The site on this target set two chemical problems side by side. One part was greasy, with two neighbouring phenylalanines, a methionine, a valine and a proline on helices. The other was polar: a lysine, a threonine, a serine and an asparagine along a helix, then a loop whose backbone could also form hydrogen bonds. A binder had to bury oil against the first and satisfy charge and hydrogen bonds on the second. The target was an RES domain-containing protein from Leeuwenhoekiella, and the binder was a small helical protein of 65 residues. The structures and the binding outcomes described here were all computed, none was measured, and any of them may be mistaken.

Target sequence: MHLKDSAFYKLVLEEHKFNFGTLYFFDSIIVSEINEGVLFDYQMAEEINEQKDKFYTLSNQDLDFISNRVNNYALIPQDWMKYTQKYNCFKSYVVVPYSKTAASNIDVEKFFYKKTIISLDNLVEAFDFVSLSVPEKN

Starting binder, the first parent sequence: NKKEEYVKIIENDVKDEDDYVKVAKSILSDMKKVKENDKNPEEKLQILFSIVLYLQVFFLKLIKQ

The predicted pose of the binder on its target:
Amino acid sequence: MHLKDSAFYKLVLEEHKFNFGTLYFFDSIIVSEINEGVLFDYQMAEEINEQKDKFYTLSNQDLDFISNRVNNYALIPQDWMKYTQKYNCFKSYVVVPYSKTAASNIDVEKFFYKKTIISLDNLVEAFDFVSLSVPEKN
Amino acid sequence: NKKEEYVKIIENDVKDEDDYVKVAKSILSDMKKVKENDKNPEEKLQILFSIVLYLQVFFLKLIKQ
Repeated sequence: MHLKDSAFYKLVLEEHKFNFGTLYFFDSIIVSEINEGVLFDYQMAEEINEQKDKFYTLSNQDLDFISNRVNNYALIPQDWMKYTQKYNCFKSYVVVPYSKTAASNIDVEKFFYKKTIISLDNLVEAFDFVSLSVPEKN
Repeated sequence: NKKEEYVKIIENDVKDEDDYVKVAKSILSDMKKVKENDKNPEEKLQILFSIVLYLQVFFLKLIKQ
């Protein structure tokens, strides 16, 4: 489910569209949706980091990140490794896959990431994991 | 070599998500072995990383059609 079609969309504080995807900023939660067919690289990660720093005064260790993988895209392993060496891990890093290939890719990403990557089946579970409760649906 | 072997496997045998998952698991297993057993793993890991990327790009092209 795309974030904009979920009950959580009404809680978005800022929506930022890049050429390669969309970020949704909540109070202390970030949701990303990368576009179909993107080769996600270090430059794109830097662009996300810049917008995160413009919106939050919090460090990565105080932010939860949810990668909502509604589209199929490639993550360049060398660039992911470079990013994870330069920047602190998020408080939690959650992935919501919608395909067997997306689920398989998480295992490769875990090879590089220094903290646990959490894989959950849907956005509701992801928001429950990063917080005690979600605001009630209309 | 290992890269040539994987490229042949990917191009010939990867047709659906189950095939993708099998090859991805094999590459990951090789990455773990290199990290655990090799004194100088960096060059071999870079090769395996390039194979992971090739698999991802190959499959993106496959499903686009």

In the starting model, the binder's second and third helices made the contacts. Each candidate below was compared with the parent sequence of its moment.

**Candidate 1: Leu28Trp/Leu53Phe/Gln56Tyr**Leu28, on the second helix, lay against the target's Asp107 and Phe111. On the third helix, Leu53 touched Ile76, and Gln56 met Ala74 while its side chain hydrogen-bonded to the backbone of Leu75. All three were exchanged for aromatic residues. Predicted affinity: a large loss. The model no longer settled on a trustworthy placement, so no new contacts could be read. Three bulky rings may have been too much for a surface fitted to smaller side chains, though the blame cannot be divided among them.

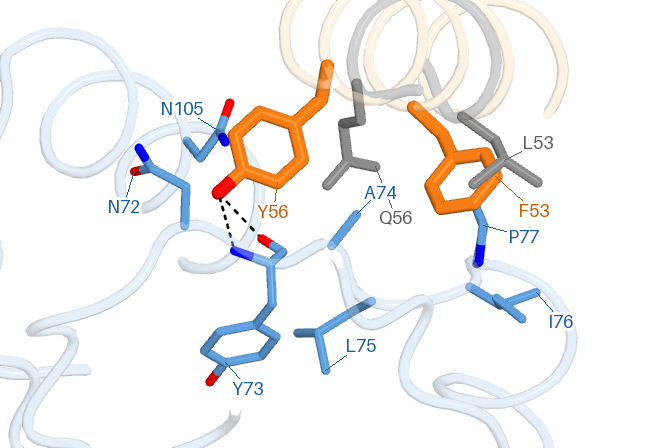
Close-up of Leu53Phe and Gln56Tyr near target residues Ala74, Leu75 and Ile76, with the old side chains gray, the new ones orange and the target's residues blue. Each close-up shows one of several predicted models, with close polar atoms joined by dashes; the text goes by what most predictions agree on, which may be fewer bonds.

**Candidate 2: Leu28Met/Phe49Trp/Leu53Ile**

Phe49, on the third helix, was the broadest greasy contact, reaching the target's Pro77, Gln78, Met81, Phe111 and Phe112. Here it became tryptophan, while Leu28 (against Asp107 and Phe111) became methionine and Leu53 (against Ile76) became isoleucine. The predicted change in binding was a steep decrease. The interface could not be modelled with confidence. Since every replacement was still hydrophobic, size and shape probably mattered more than greasiness.

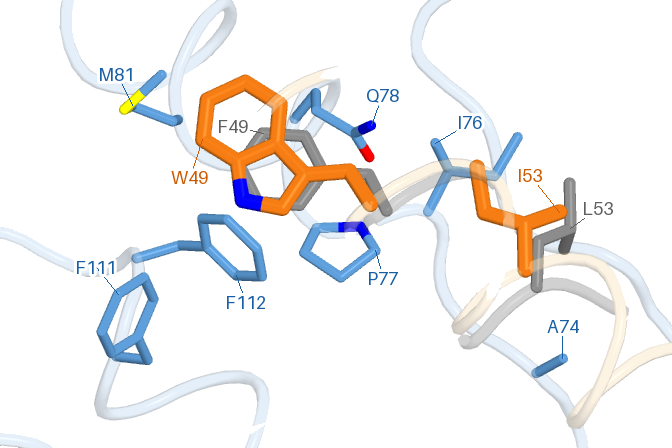
Close-up of Phe49Trp and Leu53Ile near target residues Ile76, Pro77, Met81, Phe111 and Phe112.

**Candidate 3: Leu28Val/Gln46Arg/Phe59Leu**

Leu28 again lay against the target's Asp107 and Phe111, Phe59 covered Thr101 from the third helix, and Gln46 only grazed Gln78 and Met81. The mutations shortened the first, removed the ring from the second and put a positive charge on the third. For this binder, the combination was predicted to hinder binding severely. No reliable set of contacts emerged. Two hydrophobic side chains had shrunk, which may have cost buried surface, but the new charge could equally have contributed.

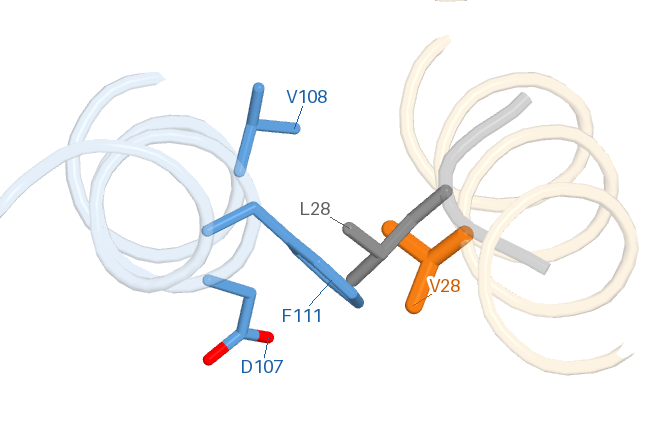
Close-up of Leu28Val near target residues Asp107, Val108 and Phe111.

**Candidate 4: Glu17Leu/Tyr20Thr/Leu60Ile**

Glu17, on the second helix, touched the target's Lys100 and Thr101, and its side chain hydrogen-bonded to the backbone of Lys100. Tyr20 lay on Thr101 and Asn105 and hydrogen-bonded to Asn105. Leu60, on the third helix, covered Gly37, Asn72, Tyr73 and Ala74. Predicted affinity: a large loss, with no dependable pose. Leucine at 17 cannot carry the charge or the hydrogen bond of glutamate, which is a likely part of the cause; the share of the other two mutations is unknown.

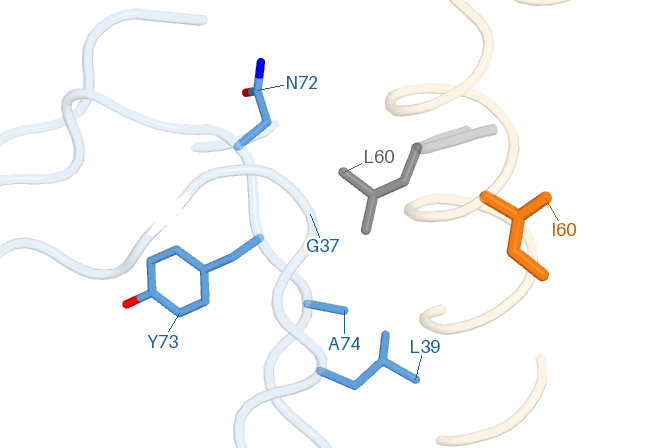
Close-up of Leu60Ile, laid onto the pose of the earlier design, near target residues Gly37, Leu39, Asn72, Tyr73 and Ala74.

**Candidate 5: Glu17Ala/Asp18His/Ser50Val**

Glu17 kept the contacts just described, Asp18 formed a salt bridge with the target's Lys100, and Ser50 brushed Gln78. The predicted change in binding was a steep decrease. This time the contacts were readable: Ala17 only skimmed Thr101, while His18 and Val50 held nothing lasting. Elsewhere, Leu28 and Lys32 let go of Phe111 and Phe49 of Met81, although Gln56 gained Asn105. The loss of two acidic side chains beside a lysine offers a plausible explanation.

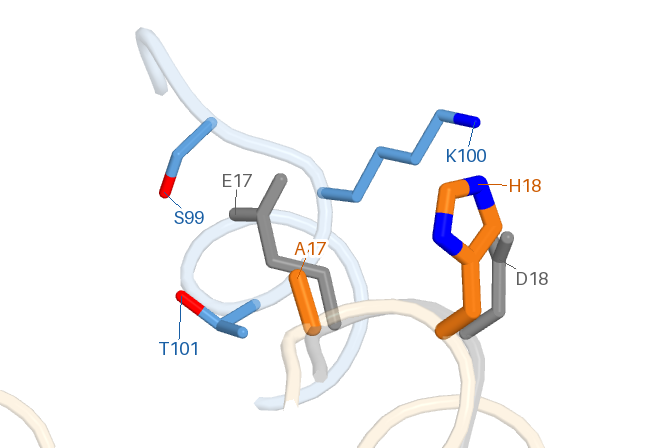
Close-up of Glu17Ala and Asp18His near target residues Ser99, Lys100 and Thr101.

**Candidate 6: Leu28Arg/Lys35Ala/Leu53Phe**

Leu28 lay on the target's Asp107 and Phe111, Lys35 lay along Phe111 from the same helix, and Leu53 met Ile76. For this binder, the three mutations were predicted to hinder binding, though less drastically than those before. Arg28 kept Asp107 but lost Phe111, and Ala35 reached nothing. Phe53 spread over Leu39, Ala74, Leu75, Ile76 and Pro77, and Gln56 gained Asn105, while Ile63 lost Asn72. The wider contact at 53 evidently did not make up for the rest; reduced cover over Phe111 may be why.

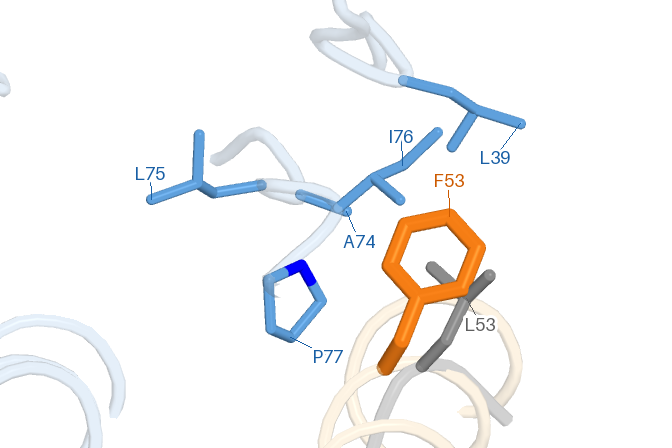
Close-up of Leu53Phe near target residues Leu39, Ala74, Leu75, Ile76 and Pro77.

**Candidate 7: Val21Ala/Lys35Arg**

Val21 touched the target's Lys100, and Lys35 lay along Phe111; both sit on the second helix. One side chain was trimmed and the other exchanged for a different positive one. Predicted affinity: a gain, and this candidate became the parent sequence. Ala21 still touched Lys100. Arg35 stayed on Phe111 and added a side-chain hydrogen bond to its backbone. Glu17 also gained a bond to the backbone of Thr101, and Tyr20 reached Ser104. The extra polar contacts may explain the gain, but the two mutations were not separated.

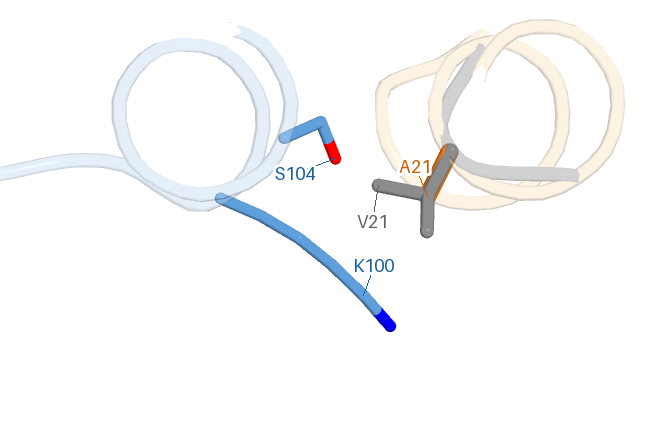
Close-up of Val21Ala near target residues Lys100 and Ser104.

**Candidate 8: Ala24Tyr/Gln56Val**

From this point the parent sequence carried Ala21 and Arg35. Its Ala24 made slight contact with the target's Ser104 and Val108, and Gln56 still met Ala74 and hydrogen-bonded to the backbone of Leu75. The predicted change in binding was a large decrease, and the pose was too uncertain to interpret. Valine cannot replace the hydrogen bond of glutamine, and tyrosine is far bulkier than alanine; either could have been responsible.

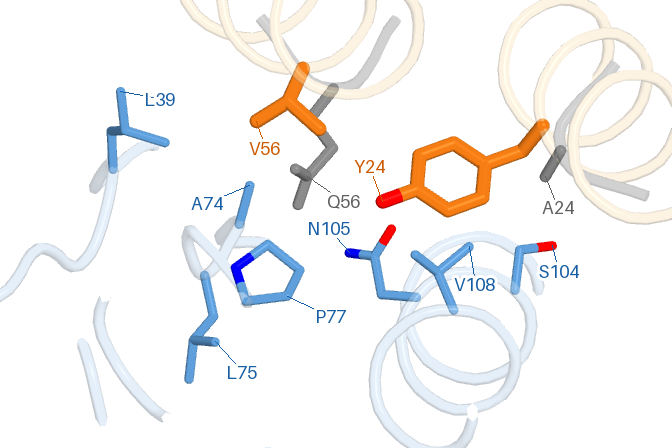
Close-up of Ala24Tyr and Gln56Val near target residues Ala74, Leu75, Ser104, Asn105 and Val108.

**Candidate 9: Asp18Glu/Leu28Val**

Asp18 held its salt bridge with the target's Lys100, and Leu28 its place on Asp107 and Phe111. One mutation lengthened an acid; the other shortened a hydrophobic side chain. For this binder, the pair was predicted to hinder binding. Glu18 kept the salt bridge and lay closer along Lys100, whereas Val28 touched Val108 in place of Asp107 and Phe111. With the charge pair intact, the lost contact with Phe111 is the likelier reason.

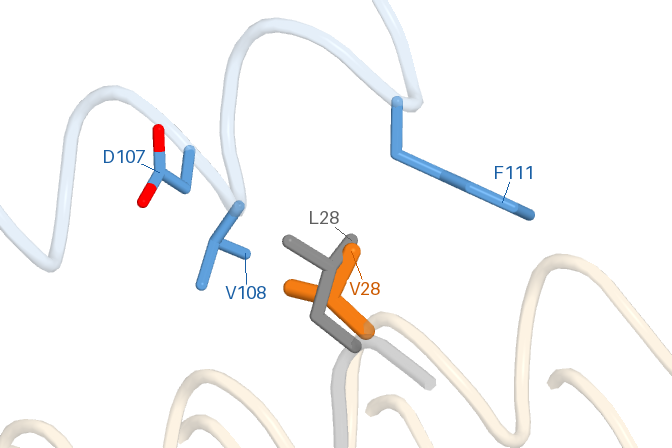
Close-up of Leu28Val near target residues Asp107, Val108 and Phe111.

**Candidate 10: Asp18Gln/Leu28Asn/Ser50Gln**

The same two positions changed again, now to neutral amides, along with Ser50, which brushed the target's Gln78. Asp18 had paired with Lys100, and Leu28 had lain on Asp107 and Phe111. Predicted affinity: a large loss, without a credible pose. Glutamine has no charge to offer Lys100, and asparagine is a poor partner for a phenylalanine, so both changes probably worked against the site.

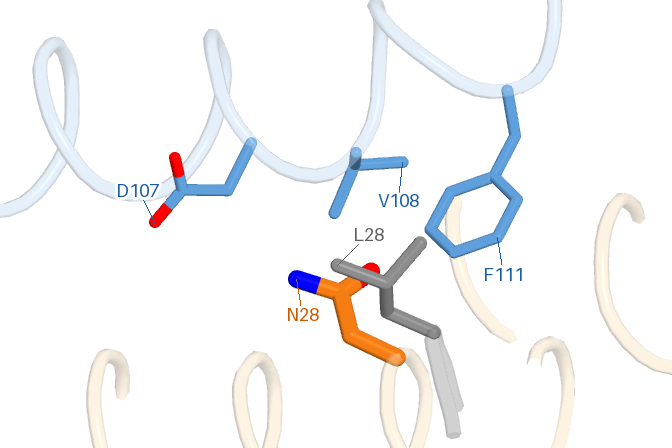
Close-up of Leu28Asn near target residues Asp107, Val108 and Phe111.

**Candidate 11: Arg35Lys/Ser50Asp/Ile51Val**

Arg35 lay on the target's Phe111 and hydrogen-bonded to its backbone, Ser50 brushed Gln78, and Ile51 had no steady contact. The predicted change in binding was essentially none, and the parent sequence stayed in place. Lys35 kept Phe111 but lost the hydrogen bond, Asp50 gained one to Gln78, and Val51 remained without contact. One bond may have offset the other, which would leave the value of arginine at 35 unsettled.

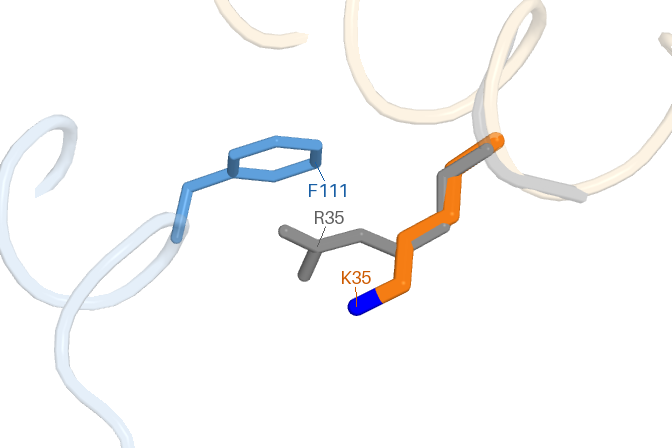
Close-up of Arg35Lys near target residue Phe111.

**Candidate 12: Ala21Arg/Lys32Gln**

Ala21 touched the target's Lys100, and Lys32 lay against Phe111, both from the second helix. The first mutation added a long positive side chain, and the second removed a charge. For this binder, the pair was predicted to hinder binding severely, and no contacts could be trusted. Arginine facing Lys100 would set like charges against each other, a probable though unisolated cause.

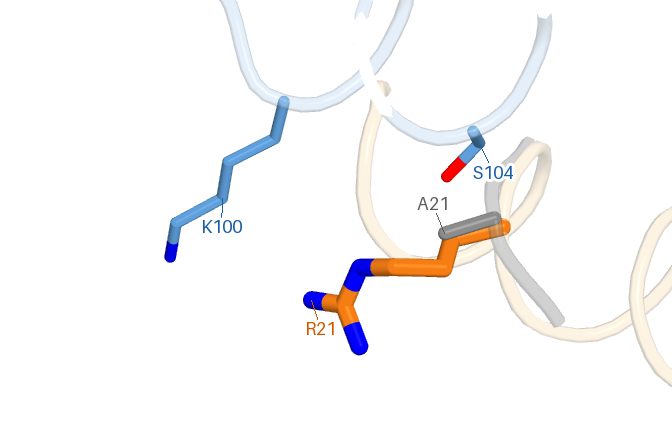
Close-up of Ala21Arg near target residues Lys100 and Ser104.

**Candidate 13: Ala21Tyr/Met31Tyr**

Ala21 was changed again, this time to a large aromatic residue, together with Met31, which lay on the target's Phe111. Predicted affinity: a large loss, with the placement left unresolved. Tyrosine is much larger than alanine, so crowding near Lys100 is a reasonable suspicion; the stiffer, more polar side chain at 31 may also have suited Phe111 less well than methionine.

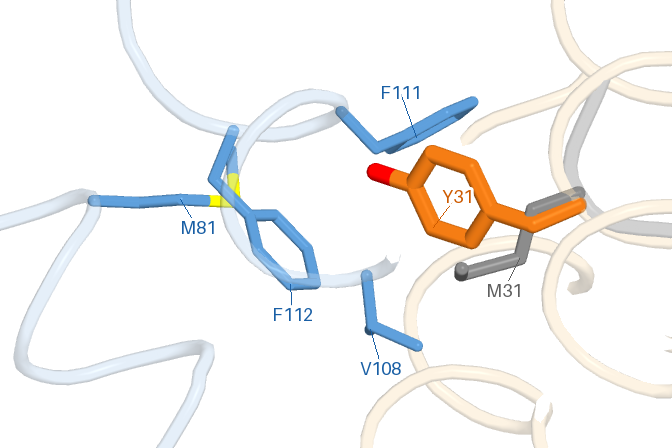
Close-up of Met31Tyr, laid onto the pose of the earlier design, near target residues Met81, Val108, Phe111 and Phe112.

**Candidate 14: Gln46Asn/Ile63Gln**

Gln46 brushed the target's Gln78, and Ile63, near the end of the third helix, lay on Asn72. The predicted change in binding was a decrease. Yet both new residues formed hydrogen bonds, Asn46 to Gln78 and Gln63 to Asn72, and Gln56 gained Asn105. Against this, Phe49 lost Met81 and Val52 lost Pro77. The new polar bonds perhaps did not repay the hydrophobic contact given up.

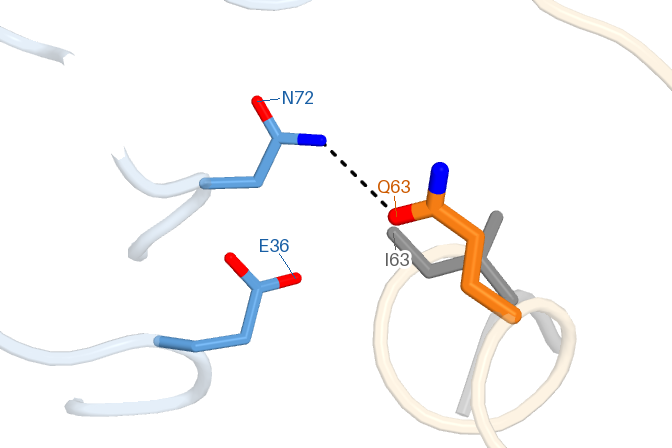
Close-up of Ile63Gln near target residues Glu36 and Asn72.

**Candidate 15: Asp16Thr/Val34Ala/Phe49Tyr**

Asp16, in a loop, and Val34, on the second helix, had no steady contact with the target. Phe49 lay on Pro77, Gln78, Met81, Phe111 and Phe112. For this binder, the three mutations together were predicted to help binding, and they were carried forward. Tyr49 touched the same five residues, and positions 16 and 34 still touched none. The contacts therefore do not explain the gain, and it cannot be assigned to any one mutation.

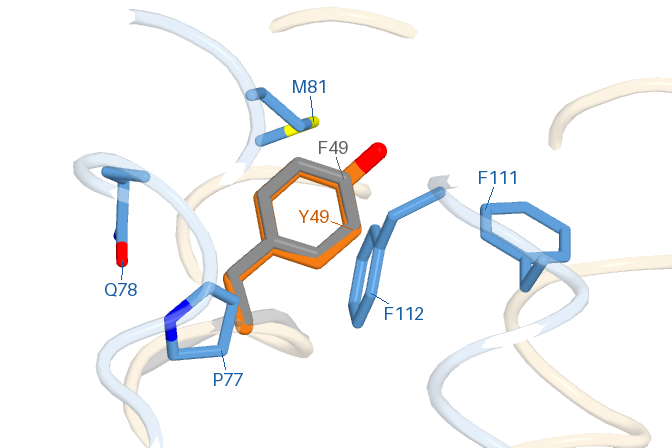
Close-up of Phe49Tyr near target residues Pro77, Gln78, Met81, Phe111 and Phe112.

**Candidate 16: Glu17Asp/Leu60Glu**

The parent sequence now also carried Thr16, Ala34 and Tyr49. Its Glu17 touched the target's Lys100 and Thr101 and hydrogen-bonded to the backbone of both, while Leu60 covered Gly37, Asn72, Tyr73 and Ala74. Predicted affinity: a large loss, and no pose worth reading. Aspartate keeps the charge but is shorter, and glutamate puts a charge where a hydrophobic side chain had been buried; the second change looks the more disruptive, though this was not tested alone.

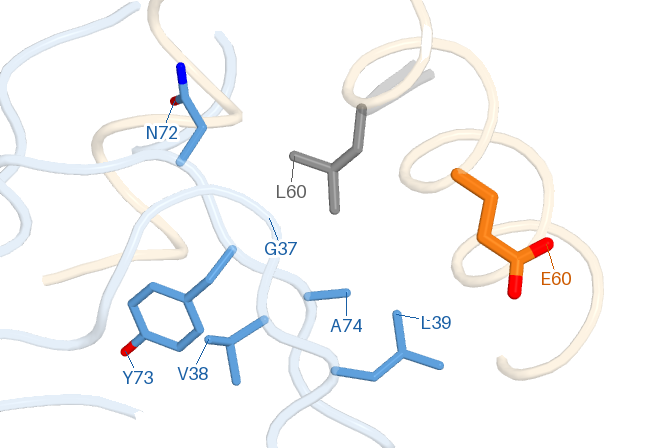
Close-up of Leu60Glu, laid onto the pose of the earlier design, near target residues Gly37, Val38, Leu39, Asn72, Tyr73 and Ala74.

**Candidate 17: Tyr20Ser/Val52Leu/Gln56Ile**

Tyr20 lay on the target's Thr101, Ser104 and Asn105 and hydrogen-bonded to Asn105. Val52 touched Pro77 and Val108, and Gln56 held Ala74 and the backbone of Leu75. The predicted change in binding was a steep decrease, again with no convincing pose. Serine lacks the aromatic ring of tyrosine, and isoleucine cannot form the hydrogen bond of glutamine; these losses probably mattered, in unknown proportion.

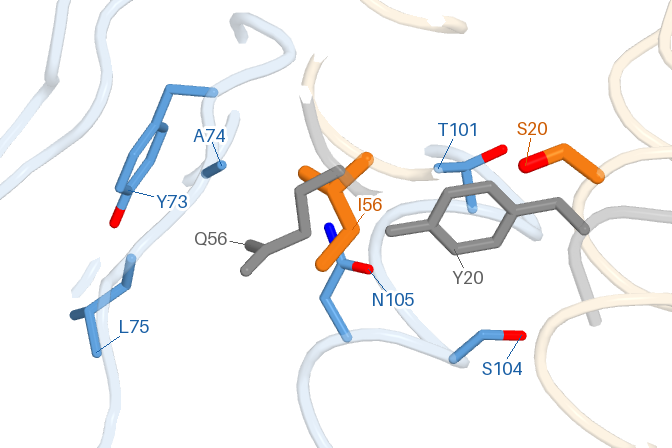
Close-up of Tyr20Ser and Gln56Ile near target residues Ala74, Leu75, Thr101, Ser104 and Asn105.

**The final design**

The best prediction belonged to candidate 15, which differed from the starting binder by Asp16Thr, Val21Ala, Val34Ala, Lys35Arg and Phe49Tyr. It was predicted to bind better than the start, and its modelled interface was confident.

Final binder sequence: NKKEEYVKIIENDVKTEDDYAKVAKSILSDMKKARENDKNPEEKLQILYSIVLYLQVFFLKLIKQ

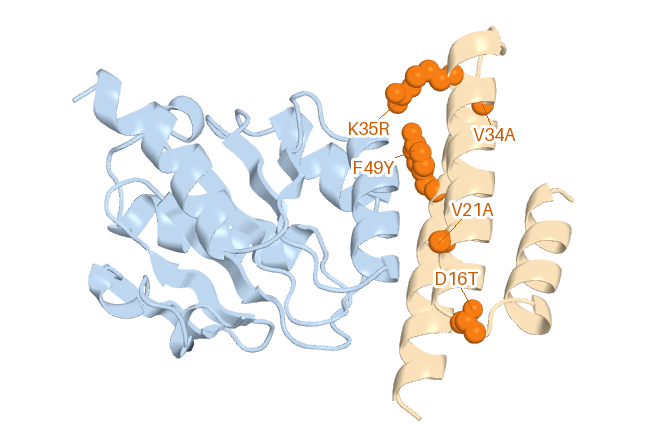
The whole final complex, with the target pale blue, the binder pale orange and the side chains that differ from the start shown as orange spheres.

**What this target asks of a binder**

The predictions favored a binder that matched each half of the site in kind. Near the target's Lys100, they favored acids at 17 and 18: every candidate that replaced either one lost, even where glutamate at 18 kept the salt bridge, although other mutations were always present. Position 21 seemed to want something small, since alanine was part of a gain while arginine and tyrosine each appeared in large losses. Tyrosine at 20 was the safest choice for the neighbouring polar patch.

Around Phe111, leucine at 28 was never improved on by a larger, smaller, polar or charged residue, always in combination. A long positive side chain suited 35, with arginine and lysine hard to tell apart. At 49 a single aromatic ring served, as phenylalanine or tyrosine, while tryptophan came with a large loss.

Along the loop from Asn72 to Ile76, the predictions favored keeping leucine at 53 and 60, glutamine at 56 and isoleucine at 63. What to avoid follows: positive charge facing Lys100, charge or bulk in place of a fitted hydrophobic side chain, and greasy replacements for Gln56. More contacts or new hydrogen bonds did not guarantee a better prediction, and because mutations were always tried together, each of these preferences remains provisional.